Designing a nanobody against a bacterial DUF5666 domain-containing protein

An aspartate sits on a strand of this bacterial DUF5666 domain-containing protein, a negative charge in a site it shares with a methionine, a phenylalanine and loops bearing proline, lysine and threonine. The binder is a nanobody of 126 residues.

Target sequence: MKYLIAIVCVVFMWSAPSYAQHAHGGEKGPNGGPMEDVAGIDAELMTSGNKITINVFDPKTTKPVATKNFTAAVMIASGSTRETVTLAPQGDNSLQGDAKSPVTAGATITLTIKTADGQSGQAKFKK

Starting nanobody: QVQLVESGGGLVQPGGSLRLSCAASGFYMKYFSMNWVRQPPGKGLEWVSGISRLETTTTYADSVEGRFTIIRDNDKKMVYLQMTSLKTEDTAVYYCAKDKQYYDGVSRDPDGLESEGQGTQVTVSS

Predicted structure:
Amino acid sequence: MKYLIAIVCVVFMWSAPSYAQHAHGGEKGPNGGPMEDVAGIDAELMTSGNKITINVFDPKTTKPVATKNFTAAVMIASGSTRETVTLAPQGDNSLQGDAKSPVTAGATITLTIKTADGQSGQAKFKK
Amino acid sequence: QVQLVESGGGLVQPGGSLRLSCAASGFYMKYFSMNWVRQPPGKGLEWVSGISRLETTTTYADSVEGRFTIIRDNDKKMVYLQMTSLKTEDTAVYYCAKDKQYYDGVSRDPDGLESEGQGTQVTVSS
């Protein structure tokens, strides 16, 4: 009689609670812009003409987070138009860049961000 | 849309108690100090109480200290005012207000606050 040893590797952790998707347009953050949780931080989108700013906060302490060693870009989709804008550190807790044209109402803005400690993620905003 | 909706007011005798509630929506409440202000009959707005973003600091007007307690629940986006030992002088419309600015403290000046709701009437009468 041959013994069959079934190796059952149950490595599946309990499911993390499903994170509800953030509402389109986002609830407003500390400076009045839509805010999304991404890469372990809270990111607040501000647009003014061509200028795109991401303000970064710690979701637990609600305090600004230094962005010196972050990398980020946004992809702006407006109708058939697509533009990628690299964001650079600005001030103490912001990431900023300029689009070629003003960001119009109804545009979809997709942030890709990597934090100083290597966490990365994407968030979508609608203007 | 920022919205603040007050409830829980009513008619109560002197010495009685009430608990006011404020439901917040349209903003991340955890980023703002939250406050109660009131308007007595025929008078302007006066600040009653405030609570910091992280619940580390609560402050009260001298006239209510020891009798009123402000509480916030950031997960439920609720602010409460527990009122005890009510006096006829506490008769007013009570408003929930958020700080206009992101601020790590509590404002005591009604001009620095936004009240968005209709308020809730508290009447203390024999």
């Amino acid at each position: 009689m041959k013994y069959l040893i079934a190796i059952v590797c149950v490595v599946f952790m309990w499911s993390a609670p499903s994170y509800a998707q953030h509402a389109h347009g986002g609830e407003k953050g500390p400076n009045g812009g839509p805010m999304e949780d991404v890469a372990g931080i809270d990111a607040e989108l501000m647009t003014s003409g061509n200028k795109i700013t991401i303000n970064v906060f710690d979701p637990k302490t609600t305090k600004p987070v230094a962005t010196k060693n972050f990398t980020a870009a946004v992809m702006i989709a407006s109708g058939s138009t697509r533009e990628t804008v690299t964001l650079a550190p600005q001030g103490d807790n912001s990431l900023q860049g300029d689009a070629k044209s003003p960001v119009t109402a109804g545009a979809t803005i997709t942030l890709t961000i990597k934090t100083a400690d290597g966490q990365s993620g994407q968030a979508k905003f609608k203007k | 849309q920022v919205q603040l909706v007050e409830s829980g007011g009513g008619l109560v005798q002197p010495g009685g108690s009430l608990r006011l509630s404020c439901a917040a929506s349209g903003f991340y409440m955890k980023y703002f100090s939250m406050n109660w202000v009131r308007q007595p009959p025929g008078k302007g707005l006066e600040w009653v109480s405030g609570i910091s973003r992280l619940e580390t600091t609560t402050t009260y007007a001298d006239s209510v200290e020891g009798r009123f307690t402000i509480i916030r629940d950031n997960d439920k986006k609720m602010v409460y005012l527990q009122m005890t030992s009510l006096k006829t002088e506490d008769t007013a419309v009570y408003y929930c207000a958020k700080d206009k600015q992101y601020y790590d403290g509590v404002s005591r000046d009604p001009d620095g606050l936004e009240s968005e709701g209709q308020g809730t009437q508290v009447t203390v009468s024999s």

Every structure and binding outcome here comes from computation, not measurement. Numbering is sequential along each chain and follows no antibody scheme. Each trial mutates the best design so far, called the reference, and is compared with it.

Q: What is the expected effect of Phe27Gln with Tyr28Glu?

A: Binding is likely far weaker. Binder Tyr28 lies against target Glu27 and Met35, while binder Phe27 only grazes the site. The variant cannot be placed reliably. A negative charge near target Glu27 may be responsible, but the two mutations are not separated.

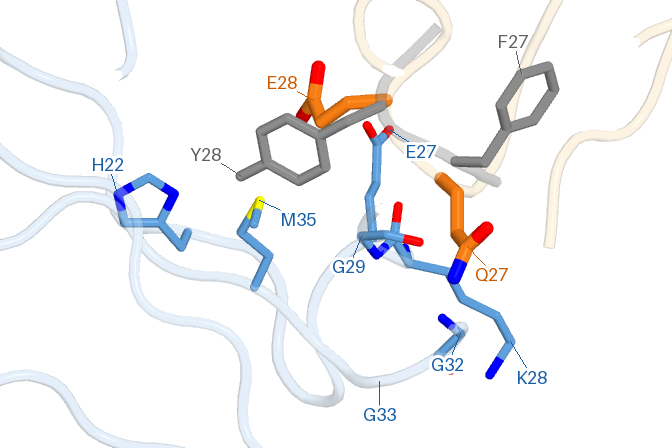
Phe27Gln and Tyr28Glu overlaid on the reference pose, with old side chains gray, new ones orange and target residues, including Glu27, Lys28 and Met35, blue. These views use one predicted model apiece and draw its polar contacts as dashes; the discussion ignores those that don't recur across predictions.

Q: Would I regret ordering Tyr102Trp?

A: Probably; predicted binding gets worse. Tryptophan keeps the tyrosine's packing against target Pro30 and Phe57 and adds Pro64, but loses a hydrogen bond to the backbone of target Thr62. The extra surface apparently does not make up for the altered fit.

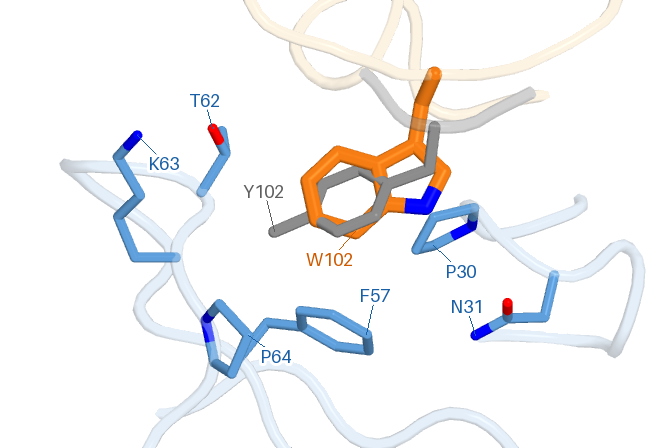
Tyr102Trp beside target Pro30, Phe57, Thr62 and Pro64.

Q: Would Tyr31Leu with Tyr102Trp hurt binding?

A: Yes, it is predicted to hurt badly. Binder Tyr31 touches target Pro30, Met35, Phe57 and Thr62 and hydrogen-bonds to Asp42. Leucine has neither ring nor hydroxyl, and no dependable pose emerges. Since Tyr102Trp alone costs less, Tyr31Leu probably adds to the damage.

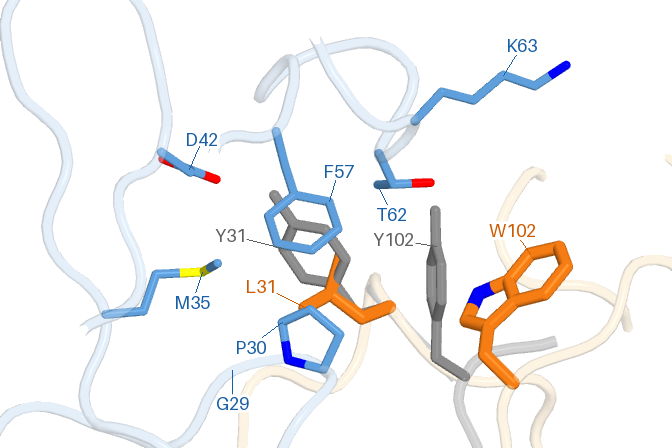
Tyr31Leu and Tyr102Trp overlaid on the reference pose near target Pro30, Asp42 and Phe57.

Q: Does Tyr31Gln improve binding?

A: No, modelled binding is far worse, and the binder's position becomes uncertain. Glutamine can form hydrogen bonds, so polarity alone seems insufficient. The target's nonpolar patch probably needs the ring too.

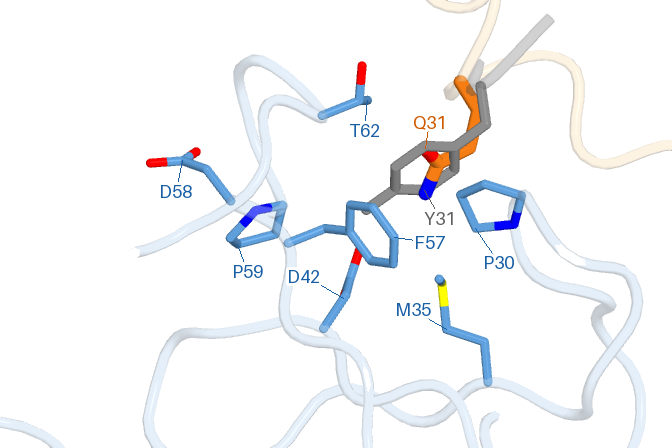
Tyr31Gln among target Pro30, Met35, Asp42 and Phe57.

Q: Imagine a binder differing only by Tyr28Leu. How would its affinity compare?

A: Predicted affinity is roughly unchanged, and the reference stays. Leucine still rests on target Glu27 and Met35 and keeps the main-chain hydrogen bond with target Lys28. The tyrosine's bond to the backbone of target Met35 disappears, so it seems dispensable.

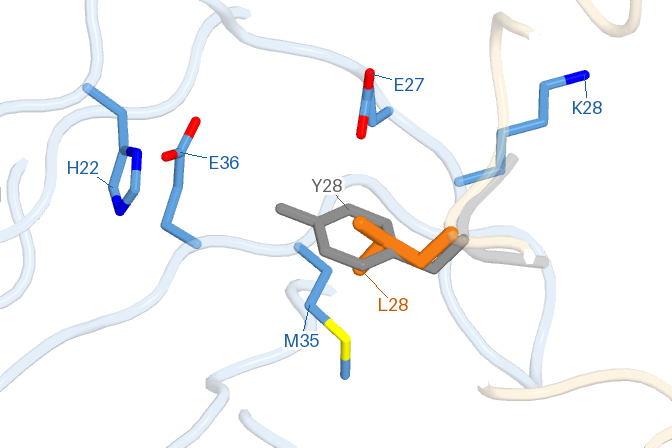
Tyr28Leu beside target Glu27, Lys28 and Met35.

Q: What should we expect from Tyr28Trp with Pro110Leu?

A: Binding likely improves, and both mutations enter the reference. Tryptophan gives up the bond to target Met35's backbone but extends its packing from target Glu27 and Met35 to Glu36 and Asp42. Binder position 110 has no lasting contact before or after. The broader ring is the plausible cause, though it is not tested alone.

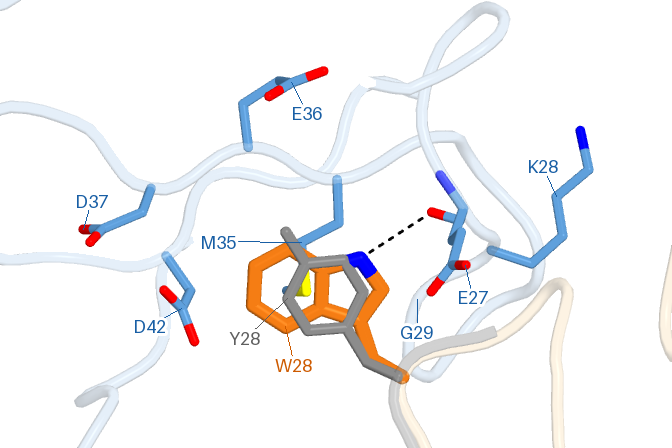
Tyr28Trp in the new pose, with target Glu27, Met35, Glu36 and Asp42.

Q: Is Lys30Asp a mutation I would regret?

A: Probably; computed binding falls sharply. Binder Lys30 forms a salt bridge with target Asp42, hydrogen-bonds to the backbone of target Pro59 and touches Thr62. The variant has no trustworthy pose, presumably because a short acid replaces attraction with repulsion.

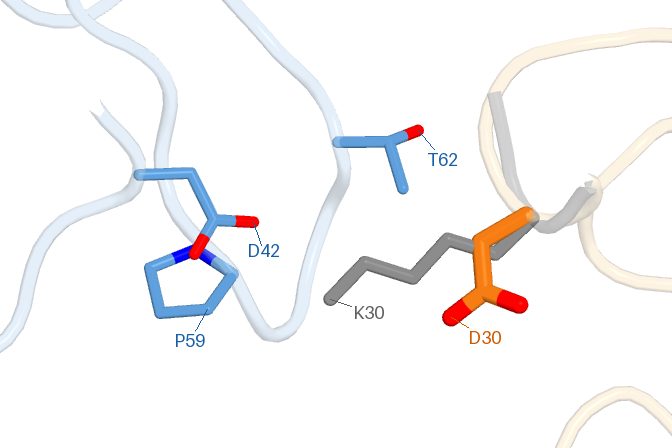
Lys30Asp overlaid on the reference pose near target Asp42, Pro59 and Thr62.

Q: Would Trp28Phe with Tyr31Lys weaken the binder's hold?

A: Yes, a large loss is predicted, with no clear binding arrangement. Phenylalanine offers less surface than tryptophan. Lysine could in principle pair with target Asp42, but lacks the flat ring that covers target Pro30, Met35 and Phe57. Either mutation may contribute.

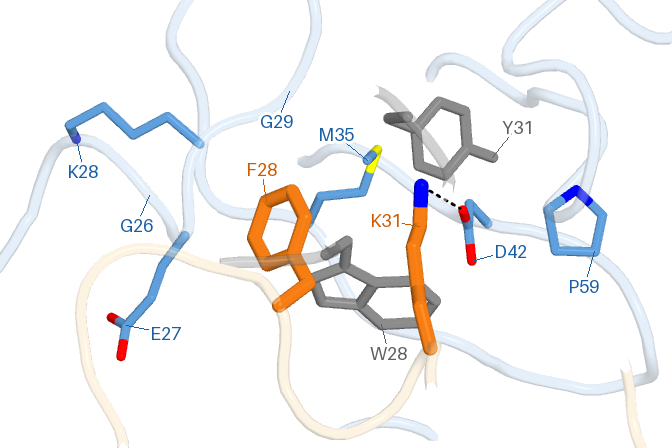
Trp28Phe and Tyr31Lys with target Glu27, Met35 and Asp42.

Q: Does Leu54Thr with Asp104Ser strengthen binding?

A: No, predicted binding is worse. Binder Leu54 leans on target Thr61, whereas threonine only brushes that loop. Serine loses the salt bridge from binder Asp104 to target Lys63, and the pose shifts. Both losses could loosen the hold on the loop.

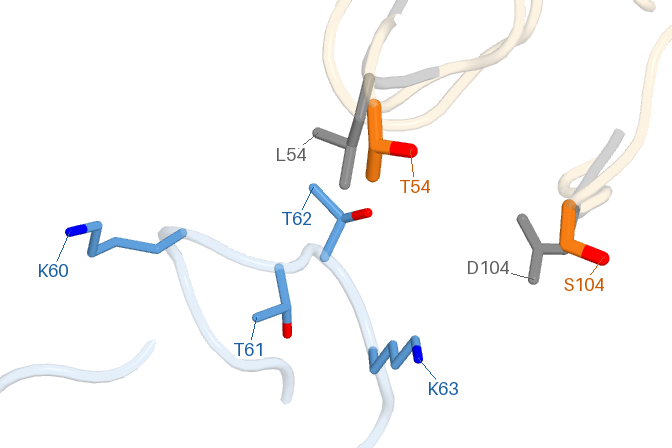
Leu54Thr and Asp104Ser near target Thr61, Thr62 and Lys63.

Q: Suppose the binder carries Phe32Trp and Tyr102Trp. How does its affinity compare?

A: Expected affinity is much lower. Binder Phe32 meets target Gly29 and Pro30, and binder Tyr102 shares that proline. Two larger rings may crowd it, although the variant gives no reliable pose in which to check.

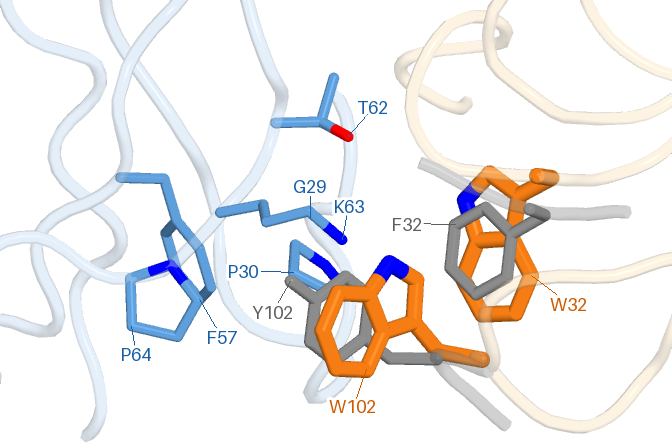
Phe32Trp and Tyr102Trp around target Gly29, Pro30 and Phe57.

Q: What is the outlook for Gly26Ala with Tyr31Asp?

A: Binding is likely severely impaired, and the pose is unresolved. Binder Gly26 makes a main-chain hydrogen bond with target Lys28, which a methyl group might disturb. Aspartate removes the tyrosine ring and would bring like charge toward target Asp42. Their shares of the loss are unknown.

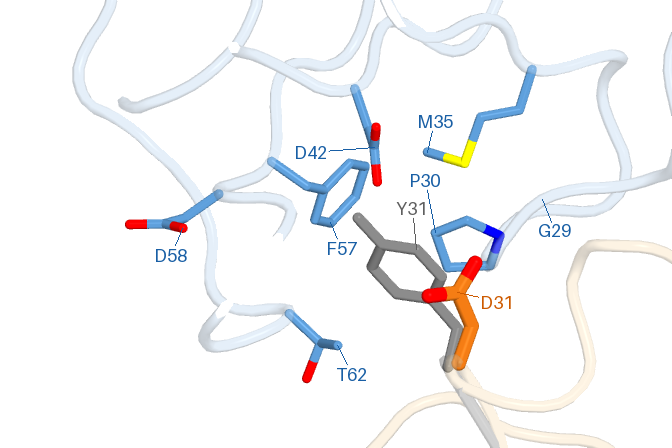
Tyr31Asp overlaid on the reference pose near target Pro30, Asp42 and Phe57.

Q: Would I be sorry to order Leu54Gly with Tyr102Trp?

A: Probably; modelled binding declines. Glycine abandons the contact with target Thr61, and tryptophan again trades the bond to target Thr62 for contact with Pro64. The binder shifts and its Arg53 gains a hydrogen bond to target Thr62's backbone, apparently too little to compensate.

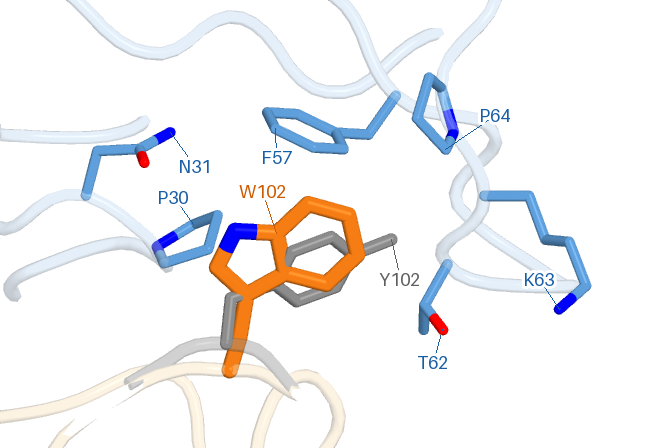
Tyr102Trp with target Pro30, Phe57, Thr62 and Pro64.

Q: Would Phe27Arg hurt how the binder sticks?

A: Yes, it is predicted to hurt. Phenylalanine lies against target Lys28, whereas arginine forms salt bridges with target Glu27, Glu36 and Asp37. The pose moves, binder Gly26 and Trp28 lose their main-chain bonds to target Lys28, and binder Phe32 leaves target Gly29. The new charge pairs seem to cost a more valuable backbone alignment.

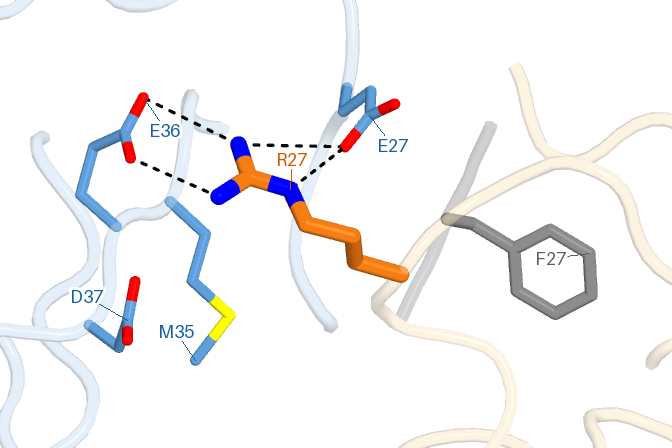
Phe27Arg in the variant's pose, with target Glu27, Glu36 and Asp37.

Q: Does Gln101Arg with Gly112Asp improve binding?

A: Yes, according to the prediction, and both join the reference. Neither position touches the target consistently before or after, so contacts do not explain the gain.

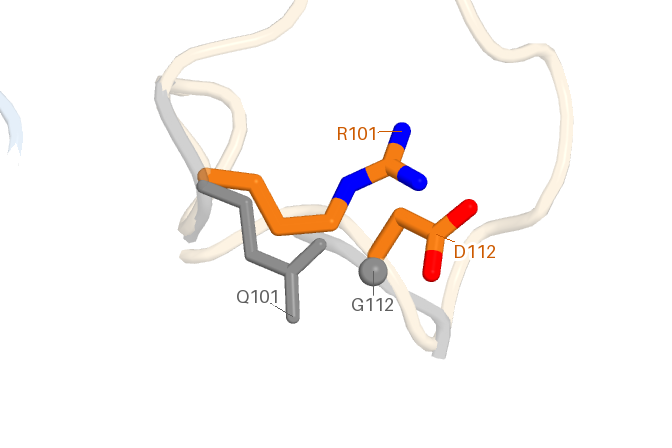
Gln101Arg and Gly112Asp, with no target residue close enough to draw.

Q: Imagine changing only Gly105Tyr. What happens to affinity?

A: Computed affinity is lower. Neither the glycine nor the tyrosine keeps contact with the target, leaving the loss unexplained.

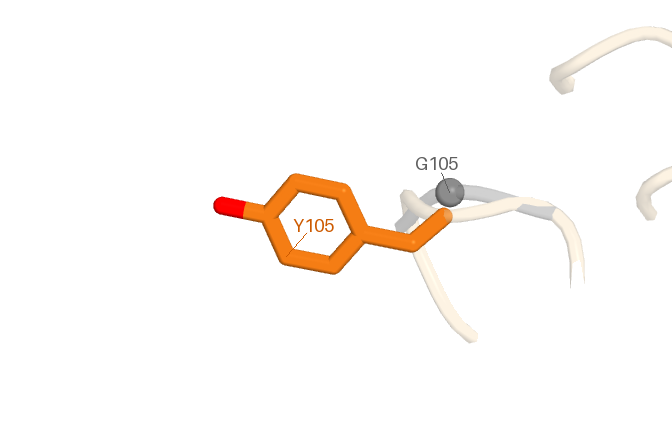
Gly105Tyr in the variant's pose, with no target residue nearby.

Q: What outcome is expected for Thr56Gly?

A: Binding likely improves, and the mutation is carried forward. Neither residue holds a target contact. Glycine might let the loop bearing binder Arg53 and Leu54 settle differently, but that is conjecture.

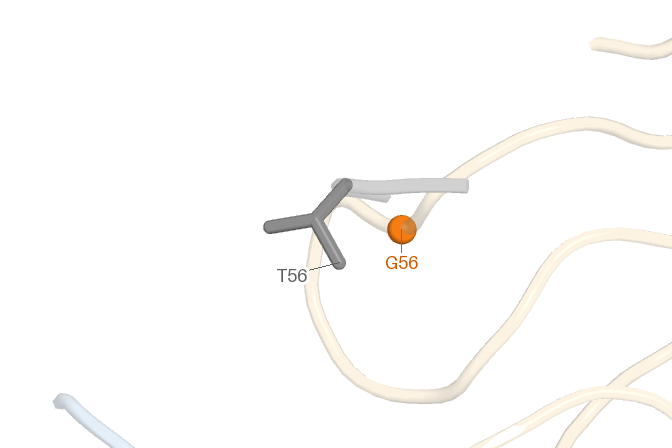
Thr56Gly in the new pose, with no target residue in drawing range.

Q: Would I regret choosing Tyr31Asn?

A: Probably; predicted binding is far worse, with no convincing pose. Asparagine seems too small to cover target Pro30, Met35 and Phe57 while reaching Asp42 as tyrosine does.

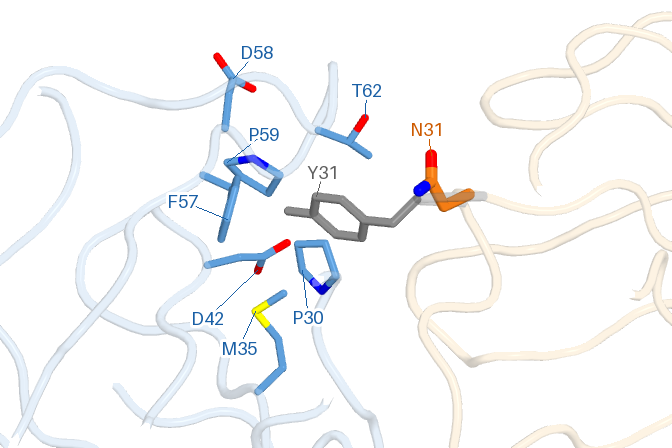
Tyr31Asn among target Pro30, Met35, Asp42 and Phe57.

Q: Would Trp28Val with Tyr102Trp harm binding?

A: Yes, weaker binding is predicted. Valine retains the main-chain bond to target Lys28 but loses target Glu36, Asp42 and a hydrogen bond to Glu27's backbone. Binder Trp102 keeps the bond to target Thr62 this time and reaches Pro64, but leaves Phe57. Added packing of binder Lys30 against target Pro59 apparently cannot offset these losses.

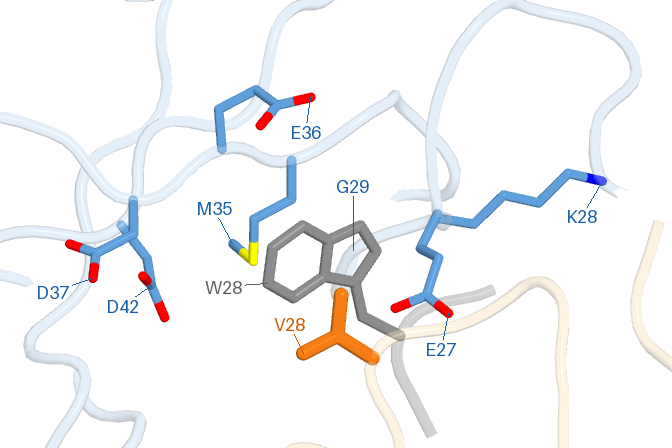
Trp28Val beside target Glu27, Lys28, Met35, Glu36 and Asp42.

The best design carries Tyr28Trp, Thr56Gly, Gln101Arg, Pro110Leu and Gly112Asp. It is predicted to bind far better than the start, and its interface is modelled with confidence.

Final nanobody: QVQLVESGGGLVQPGGSLRLSCAASGFWMKYFSMNWVRQPPGKGLEWVSGISRLEGTTTYADSVEGRFTIIRDNDKKMVYLQMTSLKTEDTAVYYCAKDKRYYDGVSRDLDDLESEGQGTQVTVSS

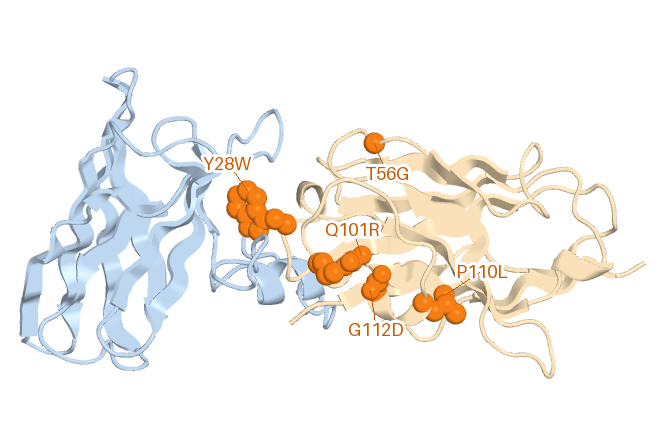
The final complex, with the target pale blue, the binder pale orange and side chains that differ from the start as orange spheres.

The predictions favor a binder that meets target Asp42 with both the positive charge of its Lys30 and the hydroxyl of its Tyr31, whose ring covers target Pro30, Met35 and Phe57. Binder position 28 suits a large hydrophobic side chain: leucine matches tyrosine, and the best design has tryptophan. The backbones of binder residues 26 and 28 should stay paired with target Lys28. Around this core, the favored binder keeps Phe27, sets Phe32 and Tyr102 against target Pro30, and retains Leu54 and Asp104 by the target loop from Thr61 to Lys63.

The predictions argue against replacing binder Tyr31, reversing the charge at 30, putting tryptophan at 102 or adding salt bridges that disrupt the backbone pairing. Binder positions without direct contacts also matter, with glycine favored at 56 and 105, and Arg101 with Asp112 as a pair.